The target is a response regulator transcription factor from Streptomyces, possibly a single domain of it.

Target sequence: MSQPTPEAEGEATAAPRPLTPRQRALLLLVAAGGTNASIGRALGIQPATVAGRLGLIYDWLGVPDRASALAFAIYRGEITPADLGRIYGDR

Starting nanobody, numbered sequentially along the chain: QVQLQESGGGLVQPGGSLTLSCAASGYTSFILDMGWFRQAPGKENEGVAAISFIDDTTTYADSVKGRFTISRDNAKDTVYLRMNSLKPEDTAIYYCASRTIGLRNFETYPYWGQGTQVTVSS

Here is the predicted structure of the unmutated complex.
Amino acid sequence: MSQPTPEAEGEATAAPRPLTPRQRALLLLVAAGGTNASIGRALGIQPATVAGRLGLIYDWLGVPDRASALAFAIYRGEITPADLGRIYGDR
Amino acid sequence: QVQLQESGGGLVQPGGSLTLSCAASGYTSFILDMGWFRQAPGKENEGVAAISFIDDTTTYADSVKGRFTISRDNAKDTVYLRMNSLKPEDTAIYYCASRTIGLRNFETYPYWGQGTQVTVSS
């Protein structure tokens, strides 16, 4: 007695939408050592607004904090080692 | 490393208009913003206008609000400063400046052009 093979389990959902250019830039500022205050000064917005925007990124990526958001963005290839090298190579 | 090149300076009459351009080259994908500073003889360097490469937000010095407009071509790494209703006190060397996303170095302007002279003469 043969049994039909089911489709692969854990079907890939459509890949989450890539980070927007603004969201990617925000994570790059985090990687550059930015605090909510210093990022807010650079972008002309309040630190609370920075915190809120970062929170949306965490929800989007399904991660709990800024370190995991950056790590996951790197894991997905949205931020590359070359990008990080450019940030560090500024000095 | 970013290189900046200004153009468009010159001599204009009071009330006239002039548009400055600044083209960026090098590692431009990490530009945070670009803007214009000016220095008149005997005066300190002052910020004039800036535009964010992240969200196109603009800022202006109070002395130029309503007269100057900063913009950029979204497809290019070039910013423009349209200067209307020019006054003799706008006479200065205008410098393009930029900052990038760098390790704890994104609040200062490390990249500068060579400057372009704007003279408003009666």

All structures here, and all gains, losses and ties, are computed rather than measured.

Changing F to G at position 30 (CDR1) and I to V at 54 (CDR2) has a strongly detrimental predicted effect on binding. In the starting design, our reference, F30 lies against the target's L28, D83, R86 and I87, and I54 against its R22 and A25. The mutant cannot be placed reliably. Both changes remove hydrophobic surface, so either could be responsible.

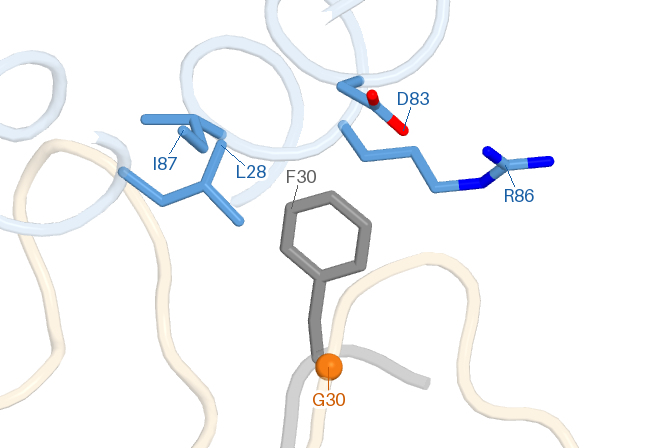
F to G at position 30, overlaid on the earlier pose near L28, D83, R86 and I87, with the old side chain gray, the new orange and target residues blue. Only one of the repeated predictions is pictured each time, with dashes for its possible hydrogen bonds; some don't hold up in repeat predictions, and the text doesn't count them.

With F to Y at position 106 (CDR3), the complex is predicted to be less tight than the reference. F106 covers the target's L29, A32, G34, S38 and A42, while the mutant's placement is uncertain. This snug, mostly nonpolar patch may have no room or partner for a hydroxyl.

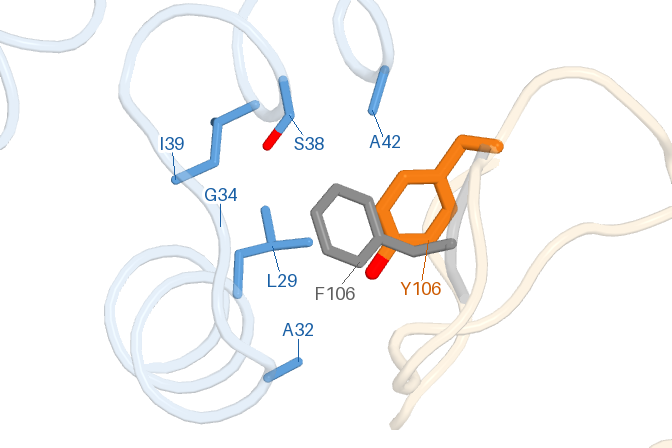
F to Y at position 106, with the target's L29, A32, S38 and A42.

With L to F at position 103 and Y to Q at 111, both in CDR3, the binder likely ranks alongside the reference, which stays. F103 keeps leucine's contacts with the target's A32, I87 and Y88, including the backbone hydrogen bond to I87. Q111 gives up a hydrogen bond to the target's D90, suggesting that bond is dispensable.

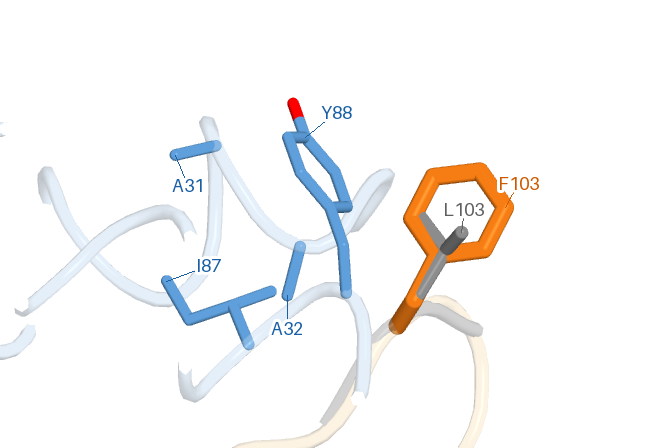
L to F at position 103, with the target's A32, I87 and Y88.

For L to F at position 32 (CDR1) and D to E at 55 (CDR2), predicted binding improves, making this the new reference. Both old side chains only graze the target. F32 now rests on its A42 and L43, while E55 meets its I45 and forms a salt bridge with R53. Extra reach plausibly helps at both positions, though the credit can't be divided.

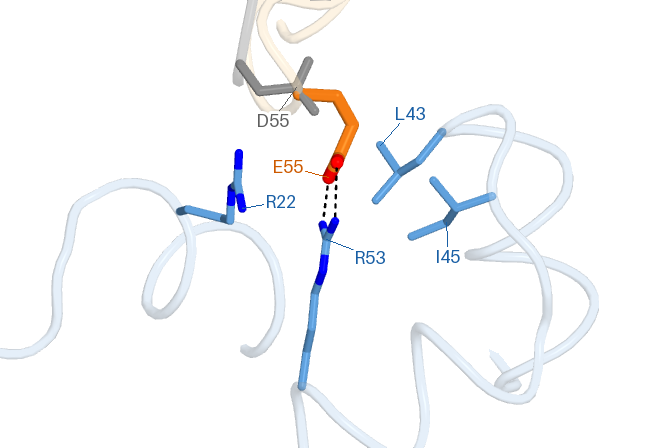
D to E at position 55, with the target's R22, I45 and R53.

Four CDR3 changes, I to L at position 101, F to Y at 106, E to I at 107 and Y to K at 111, are predicted to be very unfavorable together. In the reference, I101 touches the target's L28, L29 and I87, E107 pairs with its R41, and Y111 has no lasting contact. No dependable pose emerges. Y106 already hurt alone, and removing the salt bridge may add to that.

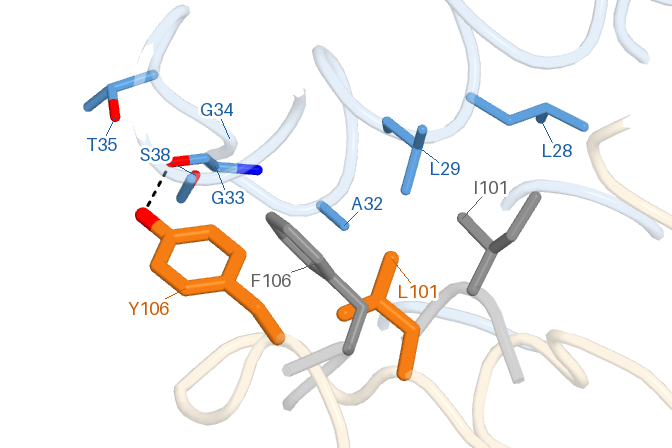
F to Y at position 106 and I to L at 101, with the target's L28, L29, A32 and S38.

The mutant with F to W at position 32, D to E at 33, S to H at 52 and R to S at 104 is predicted to bind far less tightly. These span all three CDRs. The reference's F32, D33 and S52 sit at or near the target's A42 and L43, so three larger residues could crowd that spot. Without a trustworthy pose, that remains a guess.

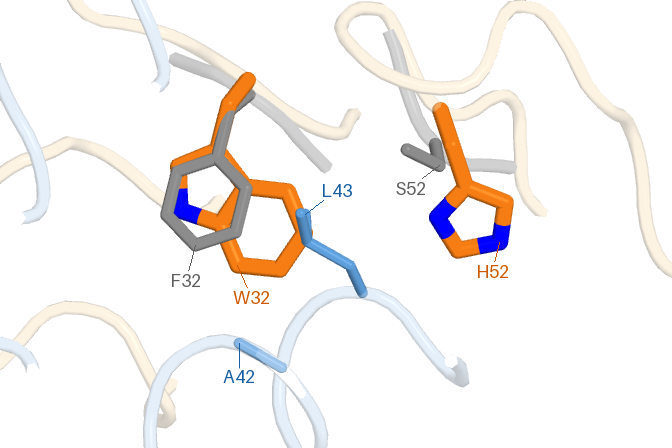
F to W at position 32 and S to H at 52, with the target's A42 and L43.

With R to D at position 104 (CDR3), the binder likely ranks far below the reference. R104 makes a backbone hydrogen bond to the target's A32 but lies near its like-charged R91, so an acid looks sensible on paper. Yet D104 holds no contact, and the binder's F106 and E107 each lose some packing. The loop may be disturbed, but the contacts don't fully explain so large a drop.

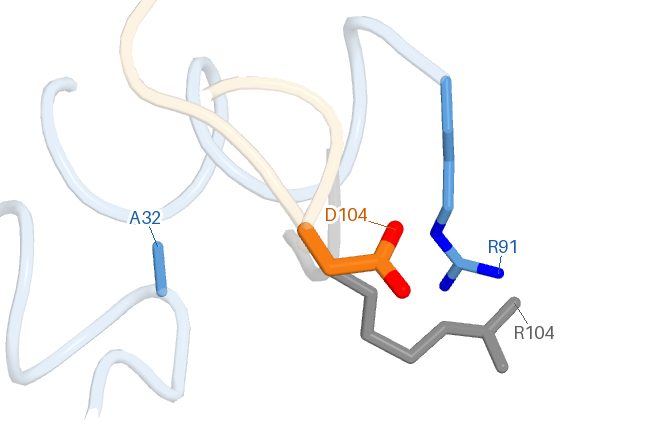
R to D at position 104, with the target's A32 and R91.

For S to R at position 52 (CDR2) and F to M at 106 (CDR3), predicted binding suffers badly, and the binder's position becomes uncertain. Methionine lacks the flat ring that covers the target from L29 to A42, and arginine puts bulk and charge beside the target's L43, which serine only brushes. Either could be the cause.

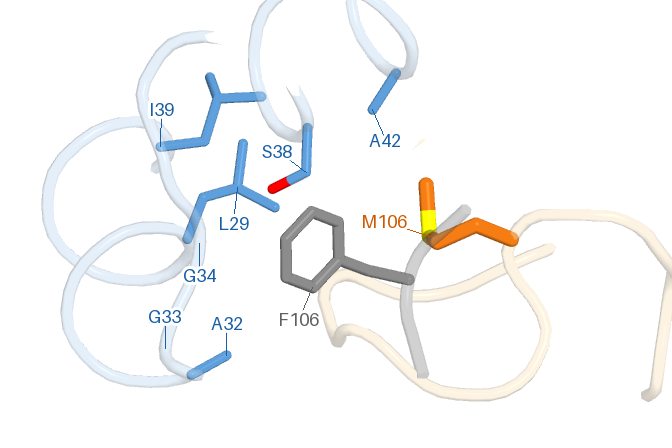
F to M at position 106, with the target's L29, A32, I39 and A42.

The predicted effect of S to D at position 29 (CDR1), with G to S at 102, L to R at 103 and P to N at 110 (CDR3), is favorable, and all four enter the reference. R103 leaves the target's A32 but stays on I87 and Y88, adding a hydrogen bond to Y88's backbone. S102 only skims the surface, and D29 and N110 make no stable contact. The binder's R104 moves away from the target's R91 and loses its bond to A32. No single change can claim the gain.

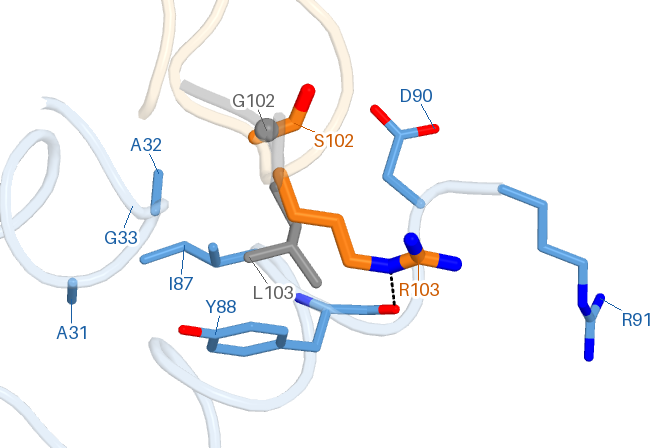
L to R at position 103 and G to S at 102, with the target's A32, I87, Y88 and D90.

With R to K at position 99 (CDR3), the complex is predicted to be tighter, so the reference is updated. Lysine keeps the hydrogen bond to the backbone of the target's A42, though not the packing there. Elsewhere, the binder's D29 gains a salt bridge to the target's R24, and F32 reaches the target's L29. The smaller side chain may let CDR1 settle closer.

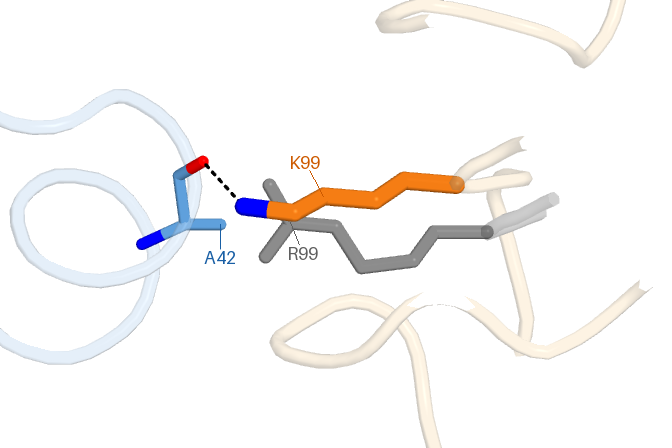
R to K at position 99, with the target's A42.

With D to E at position 29 (CDR1) and I to R at 101 (CDR3), the binder likely ranks well below the reference. E29 loses aspartate's salt bridges to the target's R24 and R86. R101 stays on the target's A25, L28 and L29 and bonds to A25's backbone, but loses I87, while the binder's F30 slips off L28. Putting charge in this hydrophobic patch is probably costly, though it isn't tested alone.

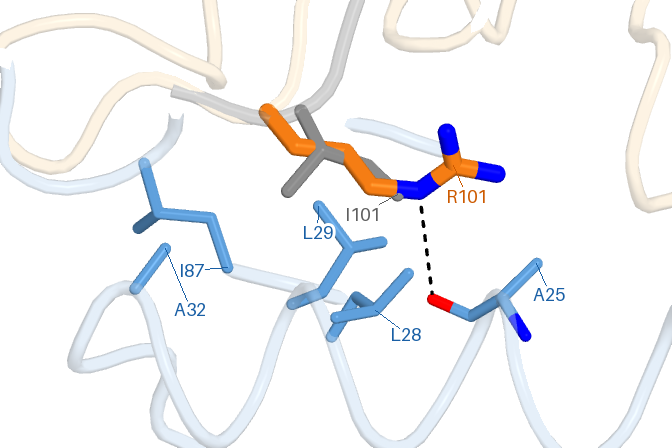
I to R at position 101, with the target's A25, L28, L29 and I87.

For D to Y at position 29 (CDR1) and R to L at 104 (CDR3), predicted binding suffers. Neither new residue holds a contact. R104 was only brushing the target's R91, so the lost salt bridges from D29 are the more visible cost.

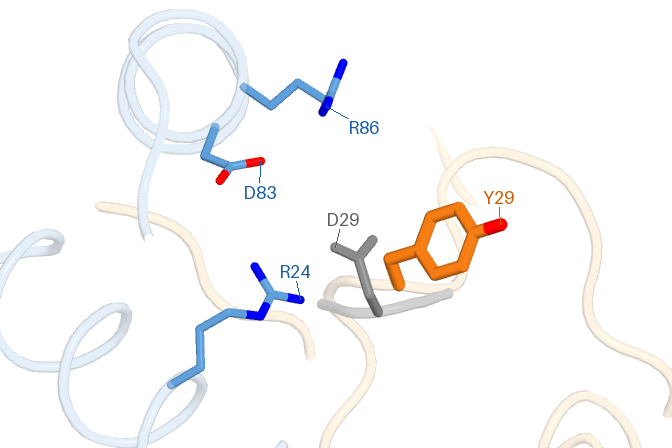
D to Y at position 29, with the target's R24, D83 and R86.

Combining D to S at position 29, F to N at 30, I to V at 54 and T to K at 108 has a detrimental predicted effect. The salt bridges from 29 disappear, N30 only grazes the target's R86 and I87, and V54 keeps the target's L43 but loses R22, A25 and L26. Position 108, in CDR3, stays out of contact. Shrinking 30 and 54 again accompanies a loss, probably through poorer packing.

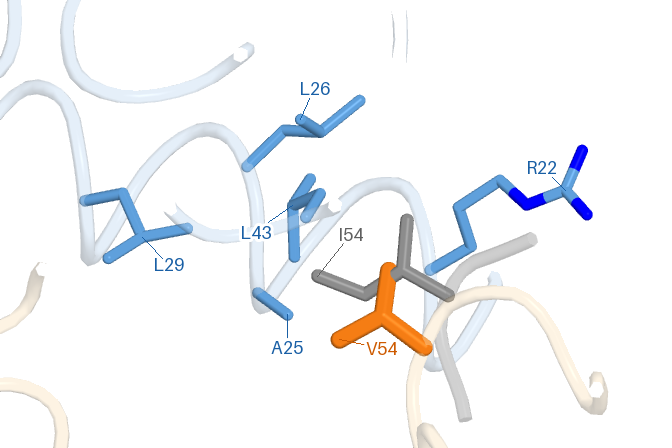
I to V at position 54, with the target's R22, A25, L26 and L43.

With Y to L at position 27 (CDR1), the complex is predicted to be about as tight as the reference, which stays. Leucine leans on the target's R86 as tyrosine does, so the ring seems optional. D29's salt bridge to that arginine disappears without evident cost.

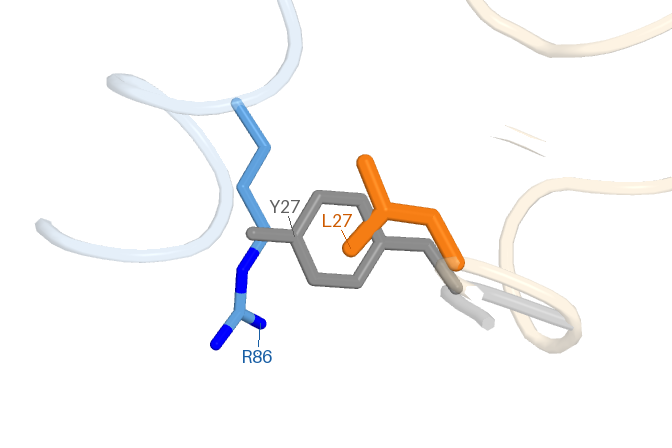
Y to L at position 27, with the target's R86.

With D to N at position 29, F to I at 30, S to I at 52 and R to I at 103, the binder likely ranks below the reference. N29 forms no salt bridges, and I30 retains only the target's R86. I52 gains packing against the target's L43, and I103 trades a salt bridge with its D90 for contact with A32 and a backbone bond to I87. The new contacts apparently don't offset the losses.

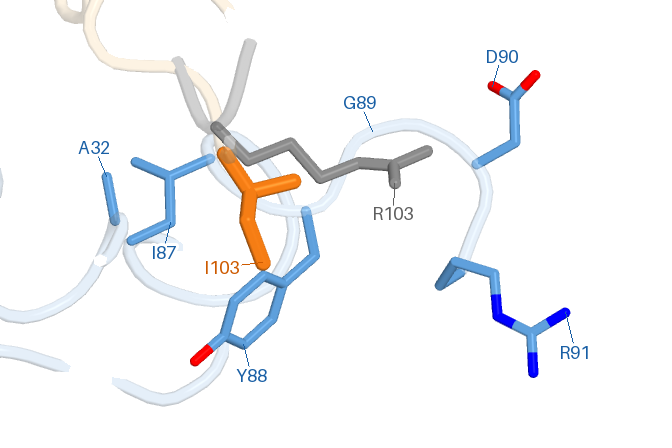
R to I at position 103, with the target's A32, I87, Y88 and D90.

For I to L at position 101 (CDR3) alone, predicted binding suffers. Leucine keeps the target's L28 and L29 but misses A25 and I87, and the binder's D29 loses both salt bridges. The two residues are isomers, so shape seems to matter here beyond hydrophobicity.

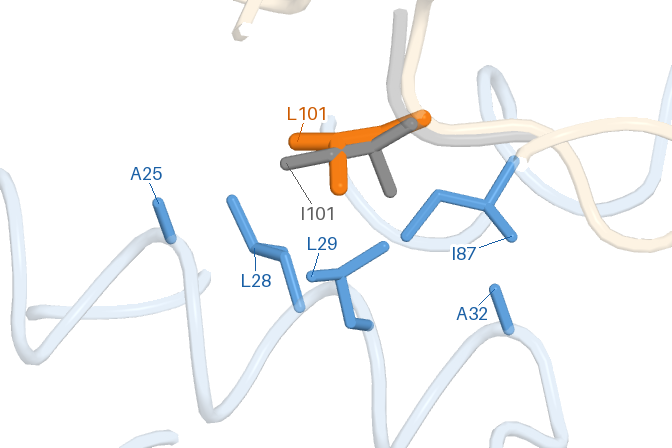
I to L at position 101, with the target's A25, L28, L29 and I87.

The predicted effect of R to I at position 103 (CDR3) alone is neutral, and the reference stays. Isoleucine sits against the target's I87 and Y88, with a backbone bond to I87. Arginine's attraction to the target's D90 may be offset by nearby R91. This suggests that the drop in the mutant also changed at 29, 30 and 52 comes from those positions.

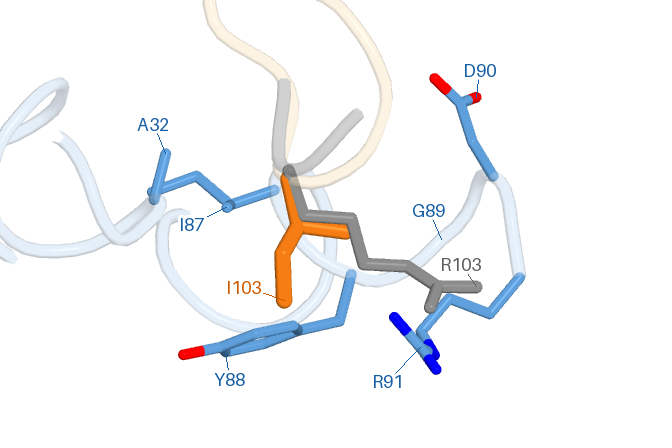
R to I at position 103, with the target's I87, Y88, D90 and R91.

The best design carries D29, F32, E55, K99, S102, R103 and N110. It is predicted to bind far better than the start, with a confidently modelled interface.

Final sequence: QVQLQESGGGLVQPGGSLTLSCAASGYTDFIFDMGWFRQAPGKENEGVAAISFIEDTTTYADSVKGRFTISRDNAKDTVYLRMNSLKPEDTAIYYCASKTISRRNFETYNYWGQGTQVTVSS

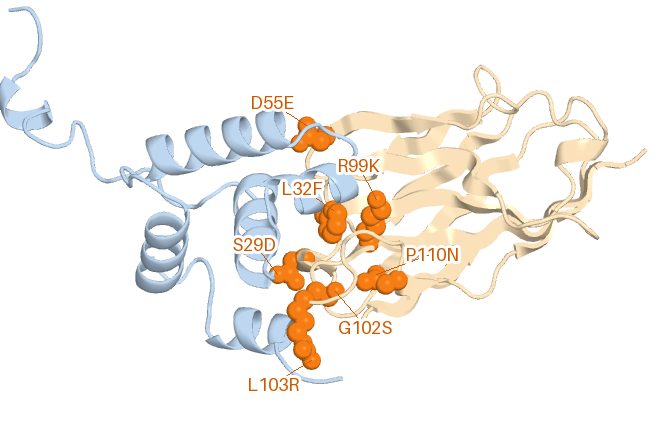
The final complex, target pale blue and binder pale orange, with side chains that differ from the start as orange spheres.

The predictions favor well-fitted hydrophobic side chains on the target's helices. The clearest cases are the binder's I101, against A25, L28, L29 and I87, and F106, against L29, G34, S38, I39 and A42, where even conservative changes lose ground. F30, F32 and I54 extend that surface, although they are only tested in combinations.

Around this core, the favored design sets acids against target arginines: D29 with R24 and R86, E55 with R53, D56 with R22, and E107 with R41. None is tested alone, and the R86 bridge appears expendable. At binder position 99, lysine is preferred to arginine for bonding to the target's A42 backbone. Positions 27 and 103 are more forgiving, taking Y or L and R or I respectively.

The predictions argue against tyrosine at 106, leucine at 101 and aspartate at 104. More tentatively, they also disfavor charge at 101, smaller residues at 30 and 54, and extra bulk at 52.